The target is a bacterial DUF1330 domain-containing protein: MAGYFIANVDVTDPVGFQEYAKGAPATVAAYGGAYLARGGAIEVLEGDWAPTRLTIIQFESVARAKAWFDSPEYQPFKEIRKRTTTARLLVIEGV

The starting binder is a nanobody, numbered sequentially along its chain: EVQLVESGGGLVQPGGSLRLSCAASGRTEDIAVLAWFRQAPGQEREFVAGIFLSSGTKLYADSVRGRFTNSRDNSKNTLYLQMNSLRAEDTAVYYCAAYIIVKTPTGSVPVPKLYWGQGTLVTVSS

A model of the two together, with the target as the first chain:
């Protein structure tokens, strides 16, 4: 079953965030991930929630997504994301 | 190809200080990130500190923030880790890592290649 990494981020330091945006995709690719959505336009159809920048990445499994998230390749980018955004992140198992 | 050699590890008392060095050689002009990781017995390697070379941005894991200082000597291709206020929990083999994100003439972002040093042991014990 595929694993999906889903992130909503509010960018608090746009200049610093550019380092993340430039380099993080290479780490995703190293773990076989594929972007399905990356900051595309959002239309809220129902409810009072207001996501700002959504990312959806498909991996071959939840275990693979977690391996990427904890990988040495990703860690420097994880740290700069944490300093340049506020974020809510999850992984979900697909069908 | 990049080679990394760590040095400066040793035995130190709690509260003491130690300075690690990482000498980089080979095709060092393509390095995007220089970082320190550590591995305690029975644990996974964990990120300690890093420098993004394009911006000079320095990053630290929460467990070392305020105690460790990461720096670089541009003229010598050497990465340093100054470790102050050392604790028993800091005992680990410390590894230098280099991330190559090769820029092509077309601007493609390749898969990163990660190079590791051999490690240097730091033991914090009374």
């Amino acid at each position: 079953m595929a694993g999906y990494f889903i992130a909503n981020v509010d960018v608090t330091d746009p200049v610093g965030f550019q380092e993340y945006a430039k380099g993080a995709p290479a780490t995703v690719a190293a773990y076989g991930g594929a972007y399905l959505a990356r900051g595309g336009a959002i239309e809220v159809l129902e409810g009072d929630w207001a996501p700002t920048r959504l990312t959806i990445i498909q991996f071959e499994s939840v275990a693979r997504a977690k391996a990427w998230f904890d990988s040495p390749e990703y860690q420097p980018f994880k740290e700069i994301r944490k300093r340049t955004t506020t974020a809510r992140l999850l992984v979900i198992e697909g069908v | 190809e990049v080679q990394l050699v760590e040095s400066g590890g040793g035995l130190v008392q709690p509260g003491g200080s130690l300075r690690l060095s990482c000498a980089a050689s080979g095709r060092t002009e393509d390095i995007a990130v220089l970082a320190w990781f550590r591995q305690a017995p029975g644990q996974e390697r964990e990120f300690v500190a890093g420098i993004f070379l394009s911006s000079g941005t320095k990053l630290y894991a929460d467990s070392v923030r305020g105690r460790f200082t990461n720096s670089r000597d541009n003229s010598k291709n050497t990465l340093y880790l100054q470790m102050n206020s050392l604790r028993a929990e800091d005992t680990a083999v410390y590894y230098c890592a280099a991330y190559i994100i090769v820029k092509t003439p077309t601007g493609s972002v390749p898969v990163p290649k990660l190079y590791w040093g051999q490690g240097t042991l730091v033991t914090v014990s009374s």

All structures and binding effects described here are computed, not measured.

## Trial 1: position 111

For Val111→Glu in CDR3, predicted binding deteriorates sharply relative to the parent sequence, the best design so far. Valine rests against the target's Ala30, whereas glutamate finds no steady partner, and the binder's Pro112 loses the target's Thr27. A charge probably suits this small nonpolar patch poorly, and the replacement is dropped.

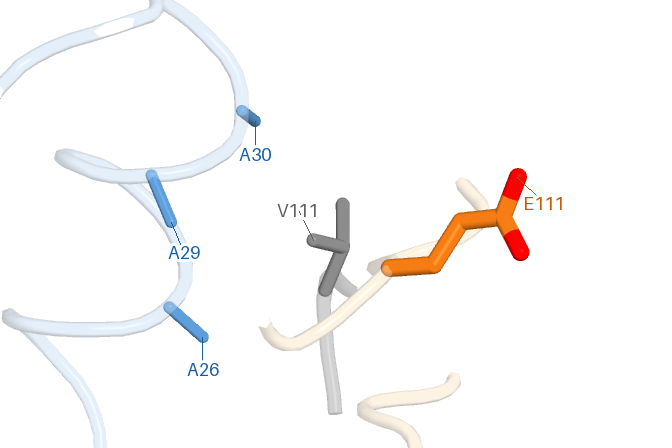
Val111→Glu near the target's Ala26, Ala29 and Ala30, with the old side chain gray, the new one orange and target residues blue. Throughout, dashed lines are the polar contacts of just the one model drawn; the description keeps to bonds found in a majority of the models.

## Trial 2: position 55

Under Ser55→Leu in CDR2, predicted affinity goes down. Serine hydrogen-bonds to the target's Glu19. Leucine lies against that residue and bonds through the backbone, but the neighboring Ser54 loses its own bond to Glu19. The added nonpolar contact apparently cannot replace the serine pair.

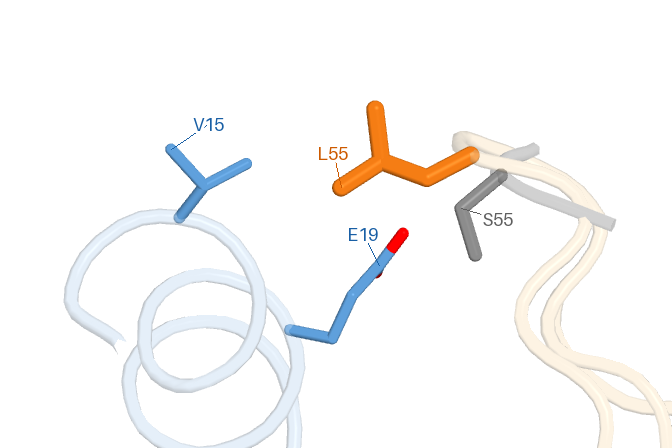
Ser55→Leu with the target's Val15 and Glu19.

## Trial 3: position 57

For Thr57→Tyr in CDR2, the predicted call is worse. Threonine only grazes the target's Ile80, while tyrosine settles against both Ile80 and Gly16, and the binder's Ser55 gains contact with the target's Glu19. These gains do not explain the decline.

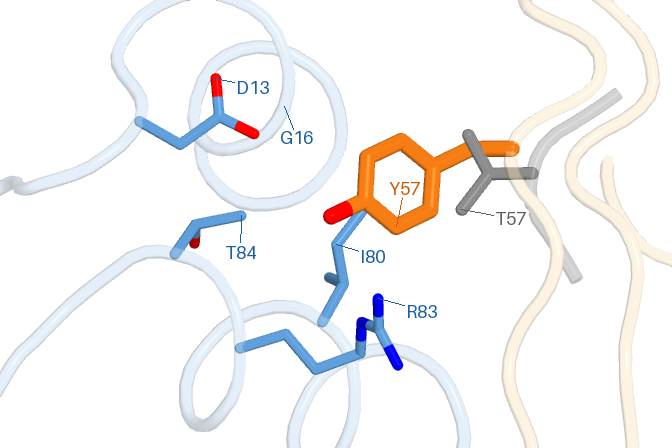
Thr57→Tyr with the target's Asp13, Gly16, Ile80, Arg83 and Thr84.

## Trial 4: positions 59 and 101

According to the model, Leu59→Lys in CDR2 with Ile101→Leu in CDR3 likely diminishes binding greatly. In the parent sequence, Leu59 covers the target's Pro76, Glu79 and Ile80, while Ile101 just brushes its Gly23 and Phe77. The variant cannot be placed reliably. Charge on the Leu59 patch is a plausible cause, but the two replacements cannot be separated.

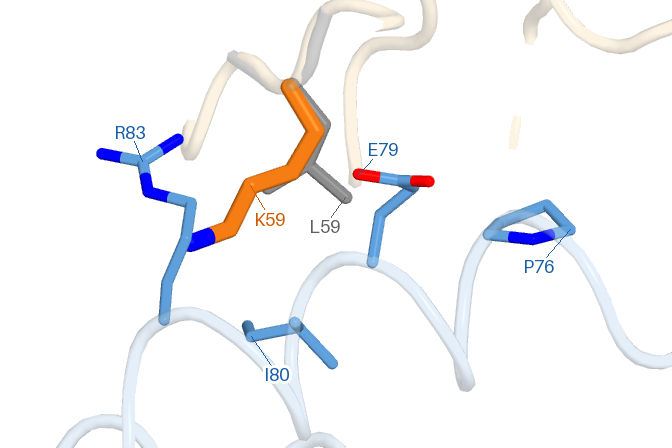
Leu59→Lys, overlaid on the parent's pose, with the target's Pro76, Glu79, Ile80 and Arg83.

## Trial 5: position 52

With Phe52→Glu in CDR2, the binder is predicted to fall far short of the parent sequence. The phenyl ring lies against the target's Glu19, Pro76, Phe77 and Ile80, and with glutamate no dependable binding geometry emerges. A carboxylate here would probably shed water in largely hydrophobic surroundings while facing the like charge of Glu19.

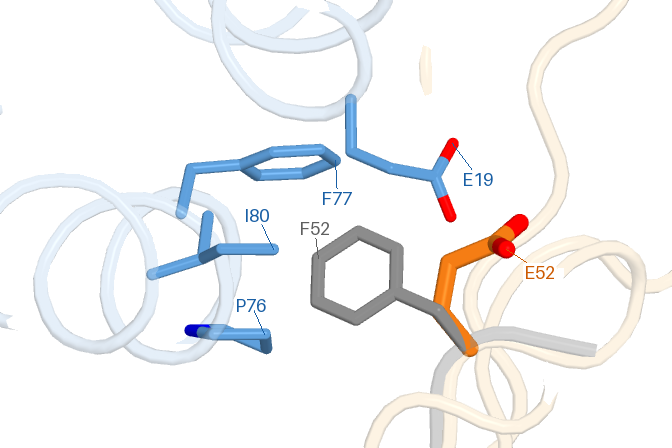
Phe52→Glu, overlaid on the parent's pose, with the target's Glu19, Pro76, Phe77 and Ile80.

## Trial 6: position 59

Our calculations indicate that Leu59→Arg strongly disfavors complex formation. The model no longer settles on a placement, although the target's Glu79 might seem an inviting partner for arginine. Leucine's nonpolar fit against the target's Pro76 and Ile80 may matter more, and its nearby Arg83 could repel a positive charge.

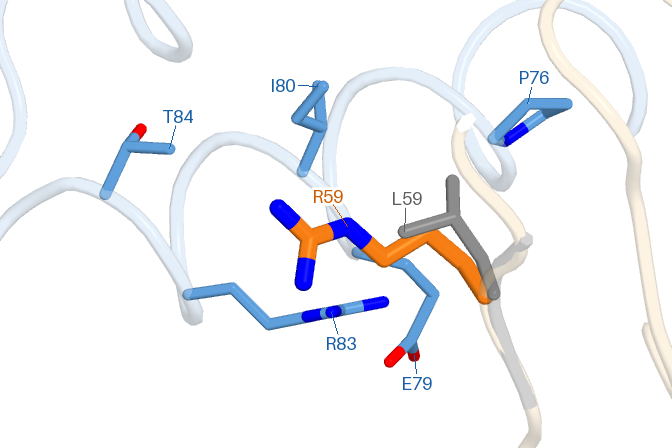
Leu59→Arg, overlaid on the parent's pose, with the target's Pro76, Glu79, Ile80, Arg83 and Thr84.

## Trial 7: position 54

For Ser54→Leu in CDR2, predicted binding deteriorates. The serine hydroxyl hydrogen-bonds to the target's Glu19, while leucine has no such donor and makes no lasting contact. As at position 55, a small polar side chain seems the better match for this carboxylate.

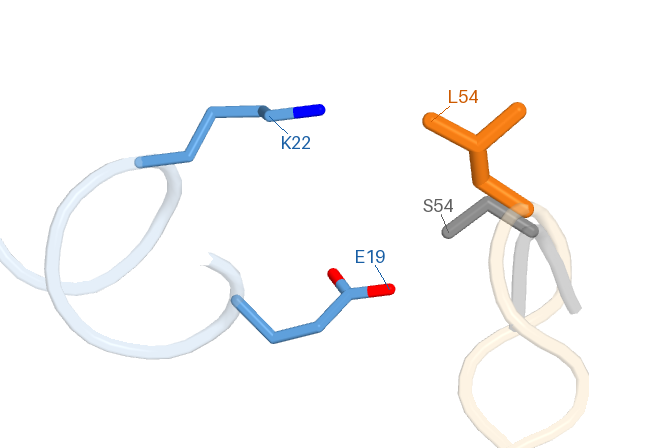
Ser54→Leu with the target's Glu19 and Lys22.

## Trial 8: positions 99 and 112

Under Tyr99→Ala and Pro112→Glu, both in CDR3, predicted affinity drops steeply. Tyr99 hydrogen-bonds to the backbone of the target's Pro72 and leans on Pro72, Glu73 and Pro76. Pro112 sits against the target's Ala26, Thr27 and Ala30. The variant has no trustworthy docked structure, and either the missing ring or the new charge could be responsible.

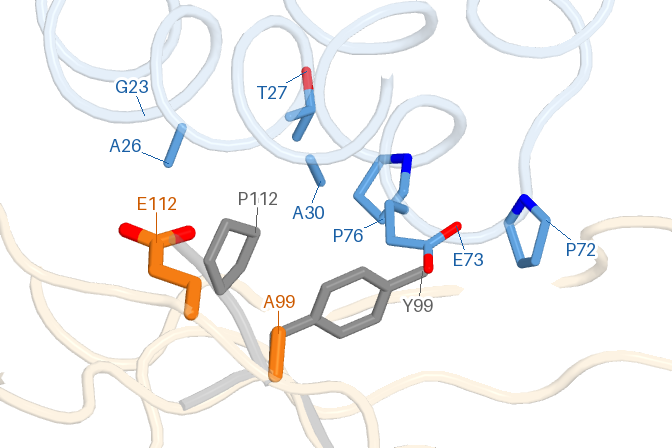
Tyr99→Ala and Pro112→Glu, overlaid on the parent's pose, with the target's Gly23, Ala26, Thr27, Ala30, Pro72, Glu73 and Pro76.

## Trial 9: position 59

For Leu59→Glu, the computed verdict is worse. Glutamate keeps contact with the target's Glu79 and Ile80 and forms a salt bridge with its Arg83, which is no longer close to the like-charged Arg65 of the binder. However, leucine's contact with the target's Pro76 disappears. The ion pair apparently does not repay the lost hydrophobic cover, so the starting sequence remains the parent.

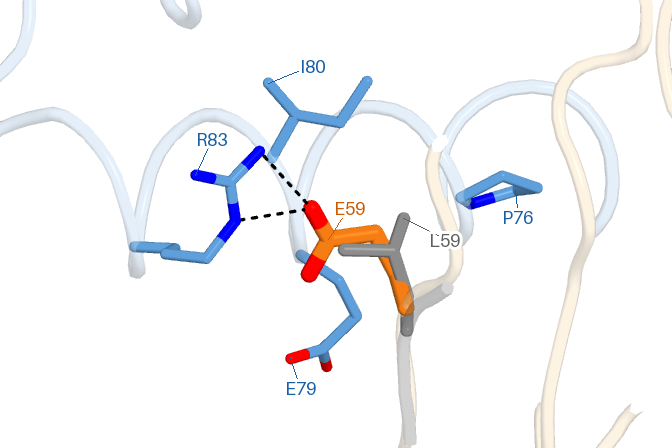
Leu59→Glu with the target's Pro76, Glu79, Ile80 and Arg83.

## Trial 10: position 110

According to the model, Pro110→Trp in CDR3 likely enhances binding. Proline only skims the target's Ala26, and tryptophan does little more, skimming Ala26 and Ala29. Such faint contacts do not explain the gain, though removing proline might let the loop settle differently. Trp110 joins the parent sequence.

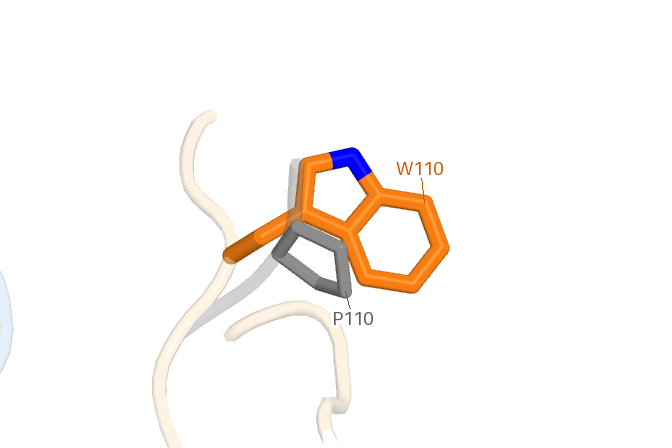
Pro110→Trp, with no target residue close enough to be drawn.

## Trial 11: positions 52 and 114

With Phe52→Tyr and, in CDR3, Leu114→Gln, the binder is predicted to underperform the parent sequence by a wide margin. Its position on the target becomes uncertain. Both replacements add polarity, one where Phe52 meets the target's Pro76, Phe77 and Ile80, the other where Leu114 meets its Pro72 and Glu73. Neither can be blamed individually.

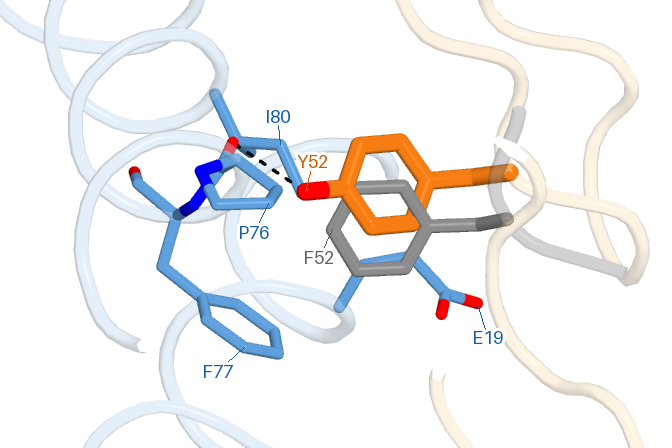
Phe52→Tyr with the target's Glu19, Pro76, Phe77 and Ile80.

## Trial 12: positions 52 and 111

Our calculations indicate that Phe52→Asp with Val111→Lys strongly disfavors complex formation. No reliable complex is found. Charges replace both the ring beside the target's Phe77 and Ile80 and the valine that, in the current parent, touches its Ala29 and Ala30. This agrees with the glutamate trials at both positions, without showing which replacement costs more.

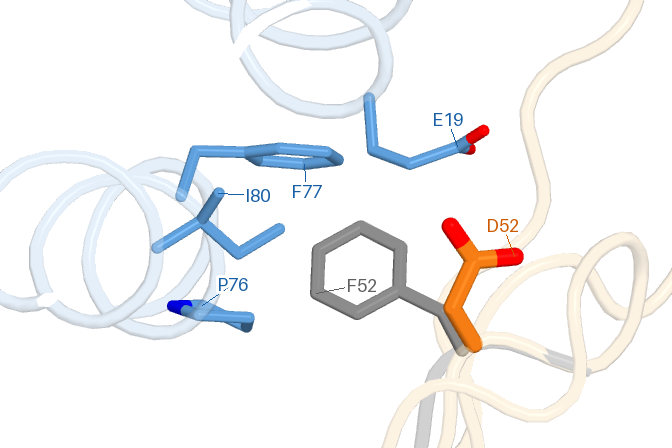
Phe52→Asp with the target's Glu19, Pro76, Phe77 and Ile80.

## Trial 13: position 114

For Leu114→Phe, predicted binding deteriorates severely. Like leucine, the ring contacts the target's Pro72 and Glu73, and the binder's Ser55 gains contact with Glu19 of the target. But Val111 loses the target's Ala29 and Ala30, and Pro112 loses its hold on the target's Thr27. The bulkier residue may push this stretch of CDR3 away.

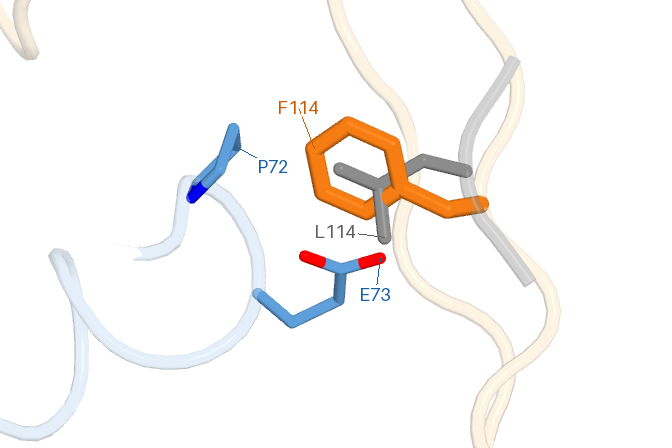
Leu114→Phe with the target's Pro72 and Glu73.

## Trial 14: positions 52 and 112

Under Phe52→Val and Pro112→Met, predicted affinity holds about steady. Valine gives up the ring's broad contact and only grazes the target's Glu19 and Ile80. Methionine retains proline's contacts with the target's Ala26, Thr27 and Glu73, and trades Ala30 for Phe77. The binder's Thr57 takes over from Ser54 in bonding to the target's Glu19, while Val111 loses its alanine partners. A gain at 112 may offset a loss at 52, but neither replacement is kept from this trial.

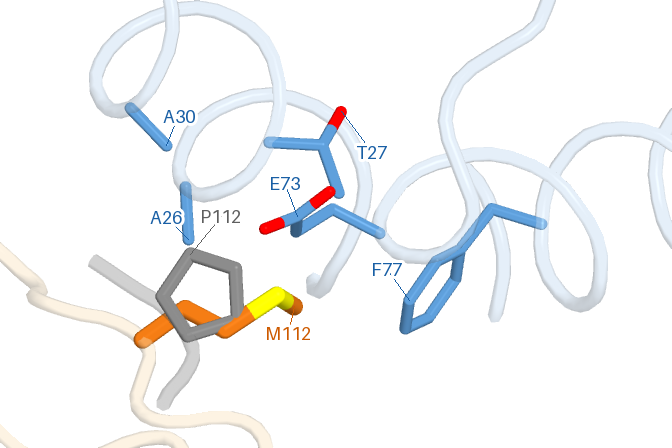
Pro112→Met with the target's Ala26, Thr27, Ala30, Glu73 and Phe77.

## Trial 15: position 114

For Leu114→Thr, the predicted call is much worse. Leucine presses against the target's Pro72 and Glu73, whereas the shorter, more polar threonine scarcely reaches Glu73. Together with the phenylalanine result, this suggests that the site needs a nonpolar side chain of about leucine's size.

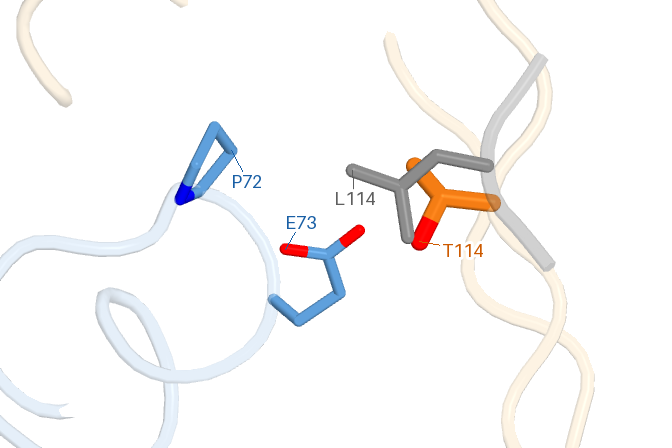
Leu114→Thr with the target's Pro72 and Glu73.

## Trial 16: positions 59 and 112

According to the model, Leu59→Ile with Pro112→Met likely enhances binding. Isoleucine preserves leucine's contacts with the target's Pro76, Glu79 and Ile80, and methionine again reaches its Phe77 in place of Ala30. The binder's Ser55 adds a backbone hydrogen bond and close contact with the target's Glu19, and Ile101 meets the target's Ala26. A better nonpolar fit is a plausible explanation, though neither replacement is tested alone. Both enter the parent sequence.

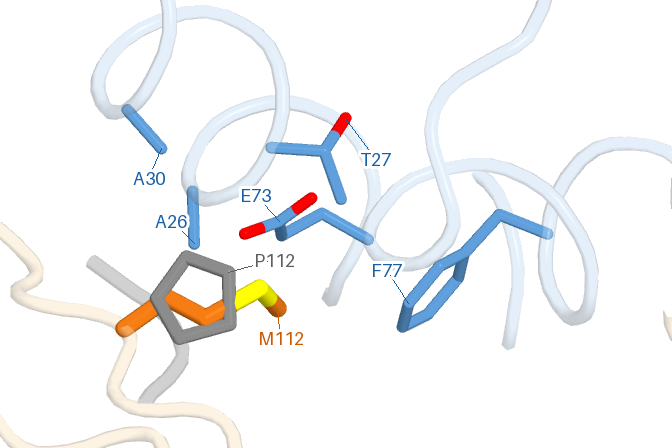
Pro112→Met with the target's Ala26, Thr27, Ala30, Glu73 and Phe77.

## Trial 17: position 52

With Phe52→His, the binder is predicted to underperform the parent sequence. Histidine keeps phenylalanine's partners and adds hydrogen bonds to the target's Glu19 and Pro76 backbone. However, Ser55 loses its backbone bond and close contact with Glu19, and Ile59 loses the target's Ile80. The new bonds apparently do not offset these losses and the burial of a more polar ring, so Phe52 stays.

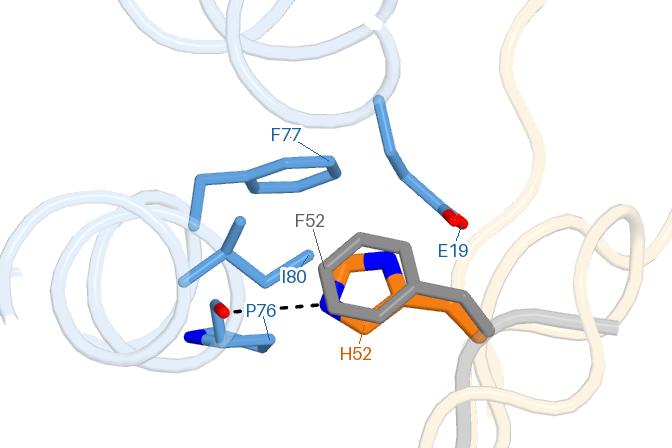
Phe52→His with the target's Glu19, Pro76, Phe77 and Ile80.

## What the predictions favor

The best design carries Leu59→Ile, Pro110→Trp and Pro112→Met, and is predicted to bind far better than the starting nanobody, with a confidently modelled interface: EVQLVESGGGLVQPGGSLRLSCAASGRTEDIAVLAWFRQAPGQEREFVAGIFLSSGTKIYADSVRGRFTNSRDNSKNTLYLQMNSLRAEDTAVYYCAAYIIVKTPTGSVWVMKLYWGQGTLVTVSS

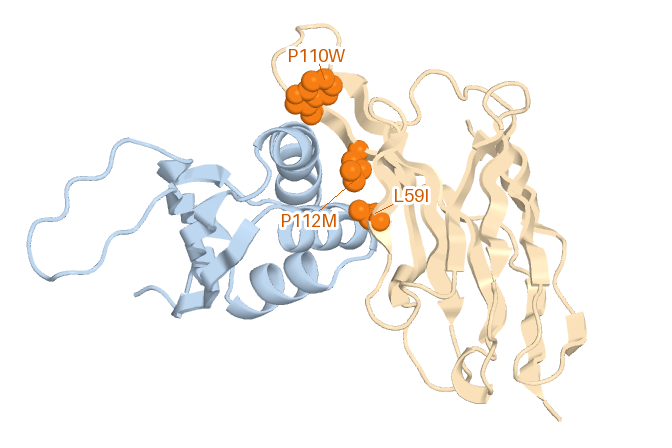
The final complex, with the target pale blue, the binder pale orange and the side chains that differ from the start as orange spheres.

The predictions favor nonpolar cover of the target's helical surface from Pro72 to Ile80. Phe52 and Ile59 lie over the target's Pro76 and Ile80, while a medium-sized Leu114 and Tyr99, with its hydrogen bond to the target backbone, hold Pro72. The binder's Val33, Phe37, Phe47 and Trp116 also line this surface, but are never varied.

Near the target's Ala26, the favored CDR3 is hydrophobic, with Trp110, Val111 and a Met112 that reaches the target's Phe77. At the polar edge, the target's Glu19 is best matched by small hydrogen-bond donors, Ser54 and Ser55.

The predictions argue against charges at binder positions 52, 59 and 111, leucine at 54 or 55, tyrosine at 57, and phenylalanine or threonine at 114. An extra salt bridge or hydrogen bond is not expected to help here if it costs existing nonpolar contact.